The binder covered a surface of the target, an SH3b domain-containing protein from Actinomycetes, formed by a largely nonpolar strand near the end of the chain and the strands, loops and short helix around it. All structures and outcomes described here were predicted by computation, and none was measured.

Target sequence: MLLGGAVATASTASAATVGSGACTHQIKLNTDVYTTVKFRTGPGTGYTATGQLSKGTDVYWQCNKGDNGKPGAWGYVTVKSGAHKGKKGWVAAQYINVPMQLD

Starting binder sequence: DIVRAMIRTLRRVIRKFRRELAATSDPEEARVLRTYIRKEEEFIRQLEEKLRTGSPVRSRMSDLDLGSLSPEASEAFSQQRSIFIKIMAALQ

Predicted complex (target, then binder):
Amino acid sequence: MLLGGAVATASTASAATVGSGACTHQIKLNTDVYTTVKFRTGPGTGYTATGQLSKGTDVYWQCNKGDNGKPGAWGYVTVKSGAHKGKKGWVAAQYINVPMQLD
Amino acid sequence: DIVRAMIRTLRRVIRKFRRELAATSDPEEARVLRTYIRKEEEFIRQLEEKLRTGSPVRSRMSDLDLGSLSPEASEAFSQQRSIFIKIMAALQ
């Protein structure tokens, strides 16, 4: 029995954004990025950068994969301002600001 | 109290950074350390003012080139950052 027409194998689309289940540490902090950073689909430089967050972009920092102060840690964020507002993704955690506002 | 804990943490990190500044022969590291020390001393003065008067503190994180830091300085910064995240998350 011949199978009709070969379906061209579509390239796998870029993987969906890795979710918060990859996190190892909870954060739950409203803050911003203090420098322009790549905004990625997952926690690592091997993941696709879908854009950039400009210096000063507001984020909700939900959680991290890895230790907060060291290179190689990745923060899972929801973007709260700018061109990517509403999107979820990953940024290198070392560039996420720890807010220093005490009322 | 939280403000005093923040001051103690910053002073501990500044002391470590001053030790690294005295030891380094890398001019880029020296520049980063001097910048960090200056900005964190200013932040301590704001925290001390808060203790005296209750005034709000509004400070911005310094842009630091973390790749220029020695392993010891980088670890001290990492420890400060972890402590401050816990403090700030508890306050929100």
């Amino acid at each position: 029995m011949l199978l009709g027409g070969a379906v061209a194998t579509a390239s796998t689309a870029s993987a969906a954004t890795v979710g918060s289940g990859a996190c190892t540490h909870q954060i739950k902090l409203n803050t911003d990025v203090y420098t322009t950073v790549k905004f990625r689909t997952g926690p690592g430089t091997g993941y696709t950068a879908t854009g950039q967050l400009s210096k000063g972009t507001d984020v909700y920092w939900q959680c991290n994969k890895g230790d907060n102060g060291k290179p190689g840690a990745w923060g899972y964020v929801t973007v709260k301002s700018g061109a990517h507002k509403g999107k979820k993704g990953w940024v290198a955690a070392q560039y996420i600001n720890v807010p220093m506002q005490l009322d | 109290d939280i403000v005093r804990a923040m001051i103690r943490t910053l002073r501990r990190v500044i002391r470590k950074f001053r030790r690294e500044l005295a030891a380094t022969s890398d001019p880029e590291e020296a520049r980063v350390l001097r910048t960090y020390i200056r900005k964190e001393e200013e932040f301590i003065r704001q925290l001390e003012e808060k203790l005296r008067t209750g005034s709000p503190v509004r400070s911005r994180m310094s842009d630091l080139d973390l790749g220029s830091l020695s392993p010891e300085a980088s670890e001290a910064f990492s420890q400060q950052r972890s402590i401050f995240i816990k403090i700030m998350a508890a306050l929100q």

This 92-residue minibinder paired its own strand with the target's, through backbone hydrogen bonds from binder V57 and S59 to target L102 and M100, respectively. Its three helices supplied side chains around that pairing. Each mutant was compared with the parent sequence, meaning the best design at that point, and every mutation was in the binder.

The F84->Y mutant was predicted to bind far less avidly than the parent sequence. F84, in the binder's third helix, had rested against target M100, and with tyrosine no reliable bound arrangement emerged. Tyrosine adds only a hydroxyl, which may have been too bulky or too polar for this spot.

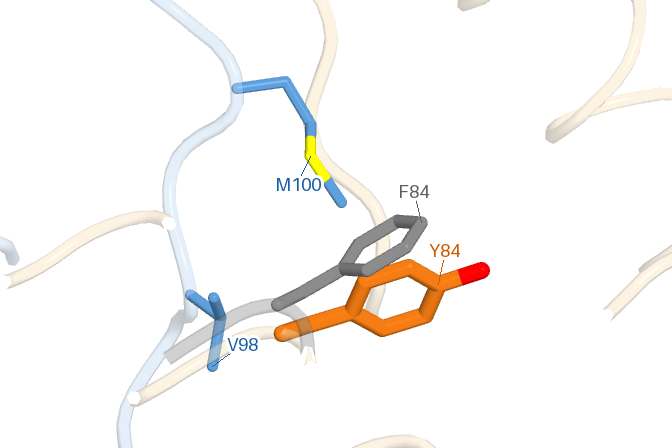
F84->Y beside target V98 and M100, with the old side chain gray, the new one orange and target residues blue. Each close-up shows one of several predicted models, with close polar atoms joined by dashes; the text follows the consensus of the predictions, so the two can differ.

For F43->A, the computed verdict was a severely impaired binder. F43 had reached target M100 from the binder's second helix, and the mutant could not be placed with confidence. Cutting a ring back to a methyl group probably left a gap in the nonpolar packing.

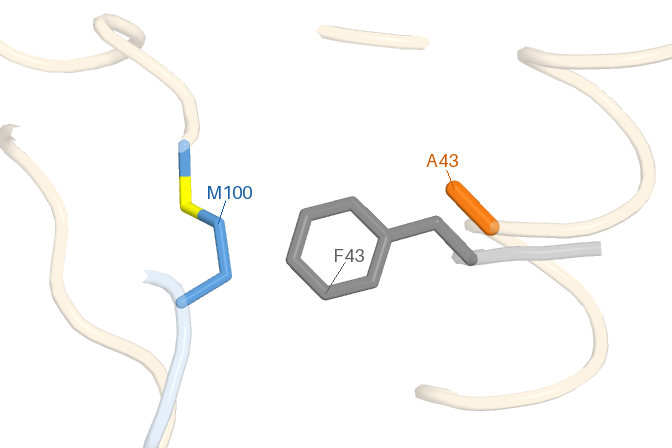
F43->A overlaid on the parent's pose, with target M100.

R81->Y likely made a far poorer binder, with no dependable model of the complex. Binder R81 had lain against target G69, Q94 and V98 while hydrogen bonding to the backbone of target A93 and I96. Arginine can donate to several carbonyl oxygens at once, which tyrosine presumably could not imitate.

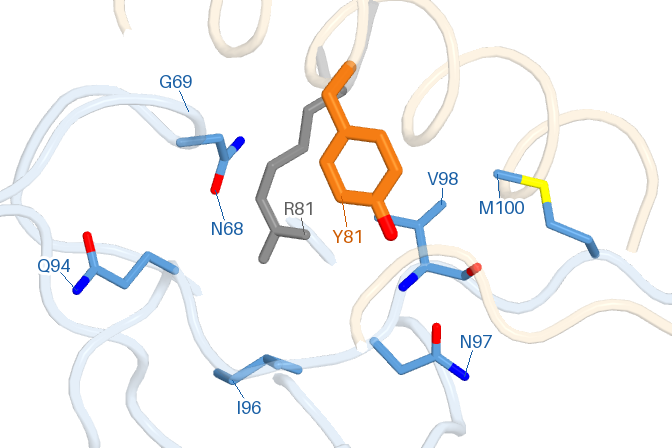
R81->Y overlaid on the parent's pose, near target G69, Q94, I96 and V98.

Probably, I85->H left the binder holding the target much less tightly, and its predicted position became uncertain. Binder I85 had nestled among target I27, W61, N68 and V98. This mostly hydrophobic patch may have offered too little to compensate for taking a polar histidine out of water.

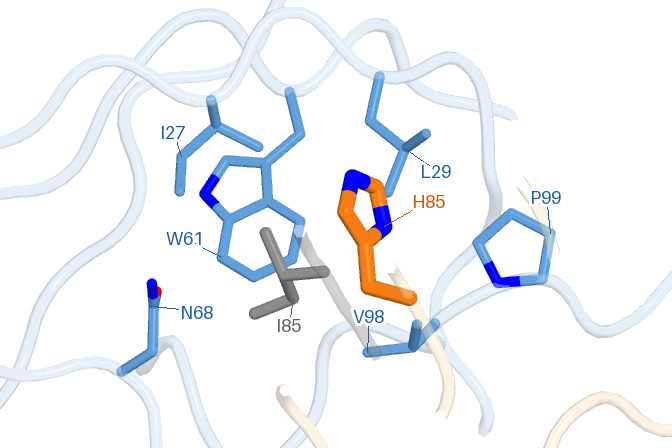
I85->H overlaid on the parent's pose, near target I27, W61, N68 and V98.

With V57->I in place, the binder was predicted to fall far short of the parent sequence. Binder V57 had met target L102 with both backbone and side chain, whereas the mutant gave no trustworthy complex. The extra carbon may have crowded the site, but the contacts did not explain so large a loss.

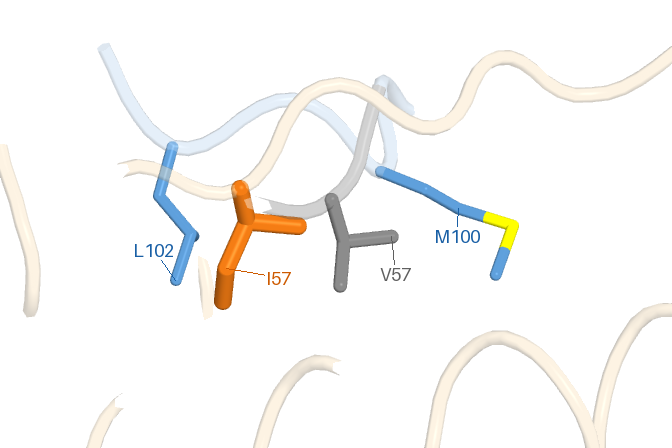
V57->I beside target M100 and L102.

The modelled outcome of M6->V was a large loss of engagement, leaving the binding arrangement unresolved. M6 had extended from the binder's first helix to target L102. Valine is shorter and less favorable in helices, so it may have cost both reach and stability.

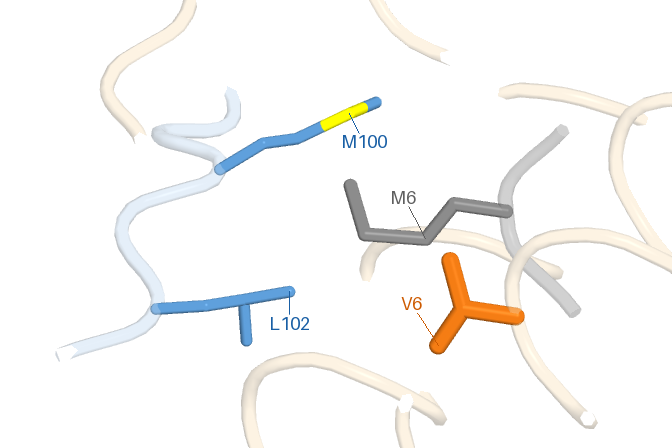
M6->V beside target M100 and L102.

The L64->V mutant was expected to bind about as well as the parent sequence, and it was not kept. Both side chains at this binder loop position only grazed target Y34, so there was apparently little packing to gain or lose.

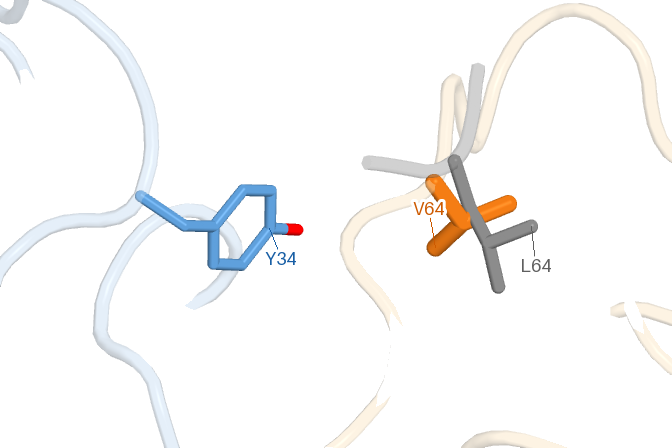
L64->V beside target Y34.

For S62->P, the predicted verdict was an improved binder, and it became the parent sequence. Binder S62 had just brushed target Y34, and proline made no lasting contact, so contacts did not account for the gain. Proline restricts backbone rotation and may have steadied the loop leaving the binder's strand.

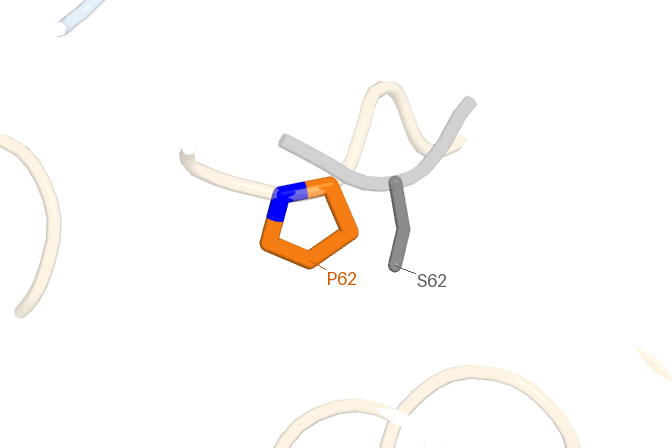
S62->P, with the earlier binder overlaid on the new pose and no target residue near enough to draw.

R81->F was likely a much poorer binder than the new parent sequence, and no convincing complex was found. Binder R81 had touched target G69 and V98 and bonded to the backbone of target A93 and I96. A phenyl ring cannot donate those hydrogen bonds, which suggested that bulk was no substitute for them.

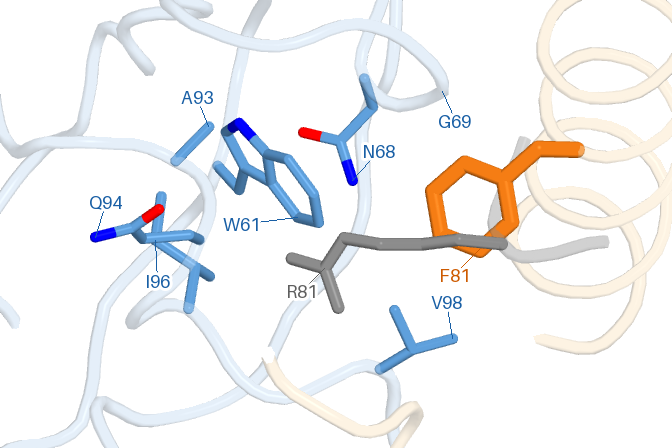
R81->F near target G69, A93, I96 and V98.

Tried again with proline at binder position 62, F84->Y was still predicted to leave binding far weaker. The contact of binder F84 with target M100 once more gave way to an uncertain placement, so the altered loop apparently did nothing to accommodate the hydroxyl.

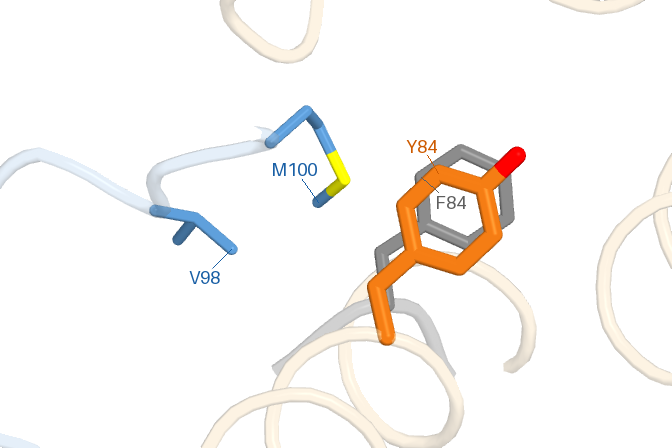
F84->Y beside target V98 and M100.

With D63->G and F84->M in place, the binder outperformed the parent sequence in the predictions, and both were carried forward. Binder D63 had leaned on target Y34, while glycine formed a backbone hydrogen bond to target N97. Binder M84 kept the contact with target M100. Nearby, binder R60 gained packing against target P99, binder P62 met target Y34, and binder L64 bonded backbone to backbone with target Q94. The salt bridge from binder E75 to target K70 disappeared, as did hydrogen bonds from binder Q92 to target N30.

Glycine permits backbone angles that other residues resist and may have let the loop settle closer, while flexible methionine may have molded to the nonpolar surface. Neither was tested alone, so the credit could not be divided.

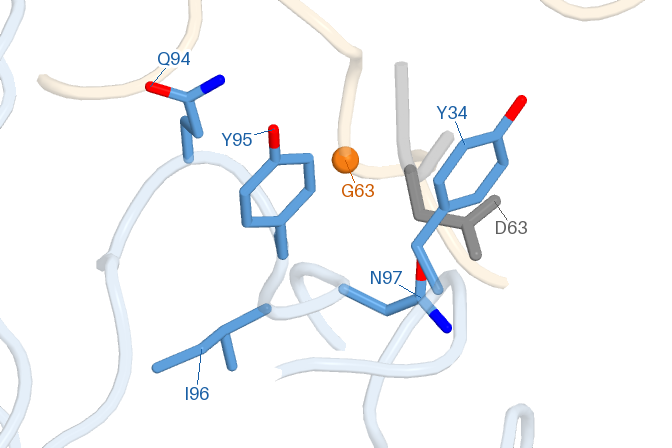
D63->G near target Y34, Q94 and N97, with the earlier binder overlaid on the new pose.

The computed outcome of K50->F with R81->L was a steep loss. At binder position 50, phenylalanine touched target L102 and D103 but lacked lysine's hydrogen bond to the latter's backbone. Binder L81 retained only target V98, giving up Q94 and the bonds to A93 and I96. The link from binder G63 to target N97 also vanished. Both mutations removed hydrogen bond donors, and either could have been responsible.

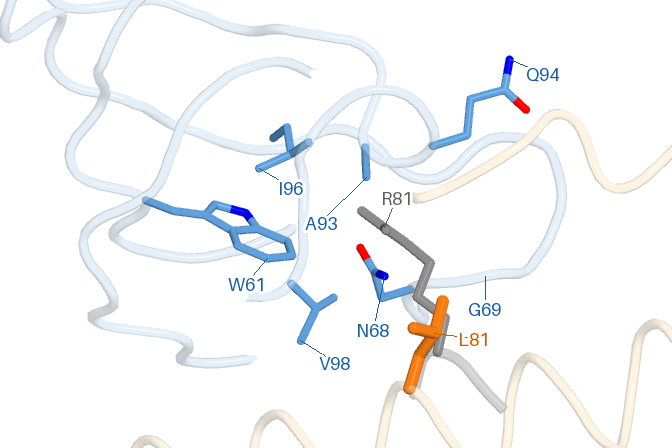
R81->L near target A93, Q94, I96 and V98.

The R60->H mutant was predicted to bind much less avidly than the parent sequence. From the binder's strand, R60 had formed a salt bridge with target D32 and lain along target N97 and P99. Of these, histidine kept only N97. Being shorter and mostly uncharged at neutral pH, it was probably a poor partner for the aspartate.

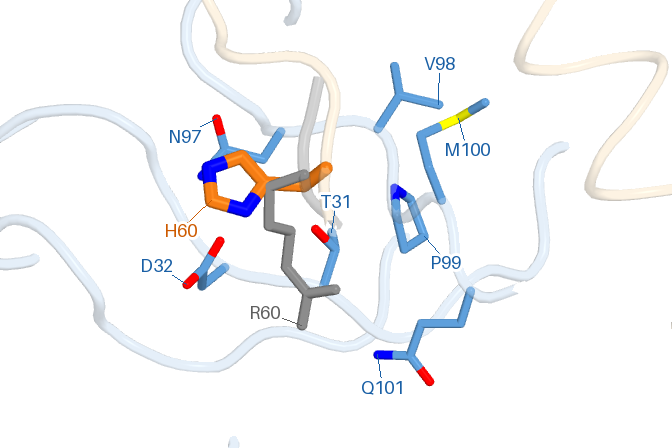
R60->H near target D32, N97 and P99.

For V57->R with S74->E, the modelled verdict was a greatly impaired binder, with no clear position on the target. Binder V57 had paired with target L102, whereas binder S74 had scarcely reached target P71. Given the earlier sensitivity of position 57, a long charged residue there was the likelier cause, though this pair could not establish that.

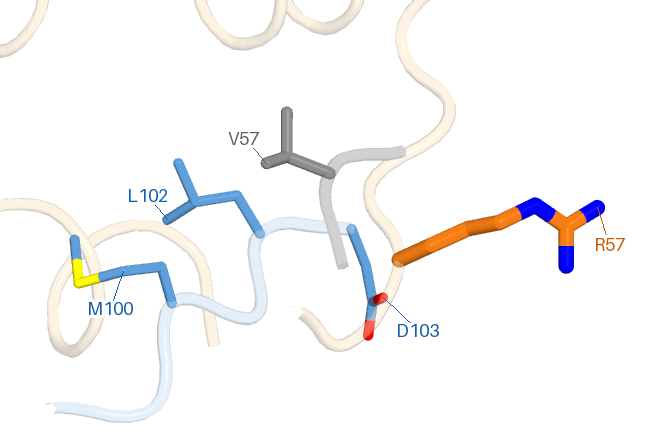
V57->R overlaid on the parent's pose, near target M100, L102 and D103.

According to the prediction, M61->P left the binder gripping far less tightly. Binder M61 had covered target V98 and M100 and shared a backbone hydrogen bond with V98. Proline kept only the M100 contact, and the backbone bond from binder S59 to target M100 was lost too. Proline has no amide hydrogen, so a residue that suited the adjacent loop probably disrupted pairing within the strand.

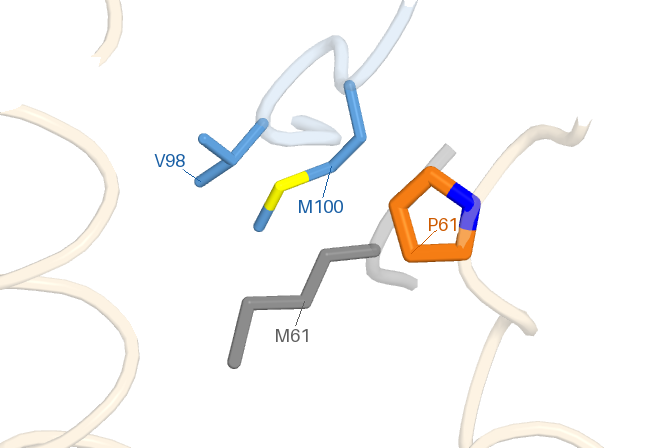
M61->P beside target V98 and M100.

With G63->S and L66->A in place, the binder was expected to underperform the parent sequence by a wide margin. Binder S63 touched target Y34, as aspartate had, and lacked glycine's bond to target N97. Binder A66 lost leucine's contacts with target P71 and Q94, and binder R60 came away from target N97 and P99. A changed loop shape, the smaller side chain at position 66, or both may have been to blame.

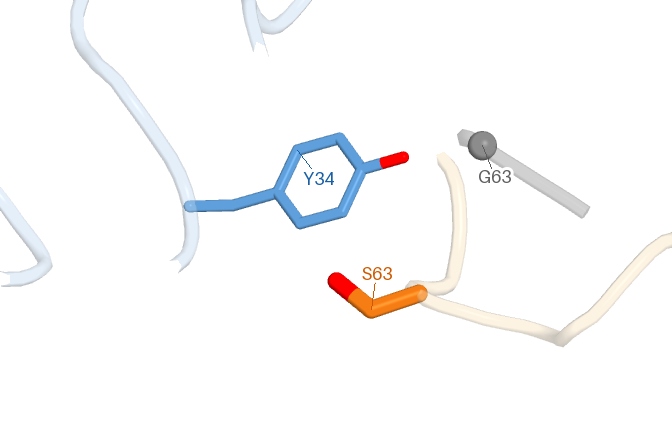
G63->S beside target Y34, with the earlier binder overlaid on the new pose.

Carrying R81->W and M88->W, the binder fell far below the parent sequence in the predictions and yielded no credible complex. Binder R81 had bonded to the backbone of target A93 and I96, and binder M88 had fitted among target L29, P99, M100 and L102. The rigid rings may have overfilled these spaces, although losing the arginine might have been enough.

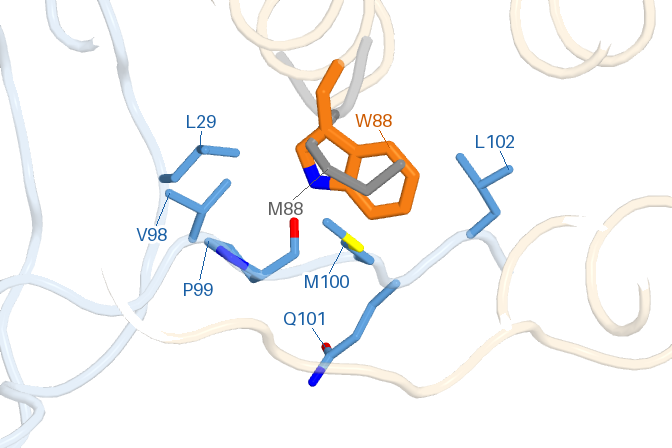
M88->W near target L29, P99, M100 and L102.

The predicted outcome of I85->Y was a large drop in engagement. Tyrosine still touched target I27, N68 and V98 but lost isoleucine's contact with target W61. Binder K86 gained a salt bridge to target D67, while binder L66, S78 and M88 parted from target P71, K70 and P99, respectively. As with histidine, a ring bearing a polar group seemed to fit badly, and the new salt bridge did not compensate.

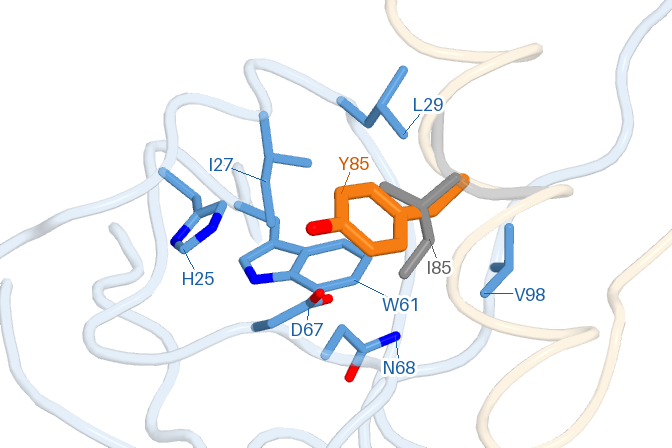
I85->Y near target I27, W61, N68 and V98.

The F43->L mutant was predicted to bind more avidly than the parent sequence, and it was kept. Leucine preserved the contact with target M100. Binder K39 now reached target Y34 and binder F77 reached target Q94, although binder L66 left target P71. Leucine may have let the helices settle more closely while still filling space that alanine could not.

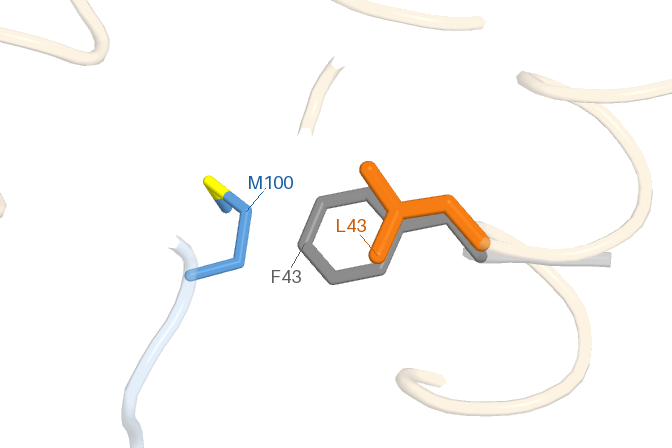
F43->L beside target M100.

That mutant was the best design overall. It combined F43->L, S62->P, D63->G and F84->M, had a confidently modelled interface, and was predicted to bind far better than the starting sequence.

Final binder sequence: DIVRAMIRTLRRVIRKFRRELAATSDPEEARVLRTYIRKEEELIRQLEEKLRTGSPVRSRMPGLDLGSLSPEASEAFSQQRSIMIKIMAALQ

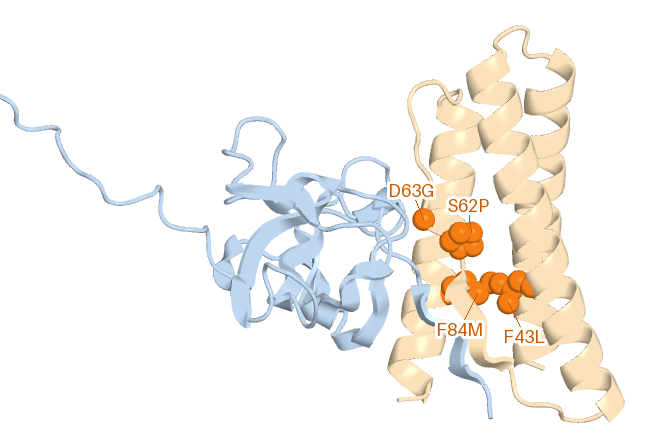
The final complex, with the target pale blue, the binder pale orange and side chains that differ from the start as orange spheres.

Taken together, the predictions favored a binder strand paired with the backbone of target V98, M100 and L102, with valine at binder position 57 and arginine at 60 to reach target D32. In the binder's following loop they favored proline at 62 and glycine at 63, the latter introduced only alongside methionine at 84. They preferred nonpolar side chains of moderate size: binder L43 and M84 against target M100, binder M6 and M88 against target L102, and binder I85 in the patch around target W61. Binder R81 tied the third helix to the backbone of target A93 and I96, and every mutant lacking it fared far worse.

The binder changes they argued against were proline within the strand, larger residues at 57, valine at 6, alanine at 43, histidine at 60, and rings with polar groups at 84 or 85.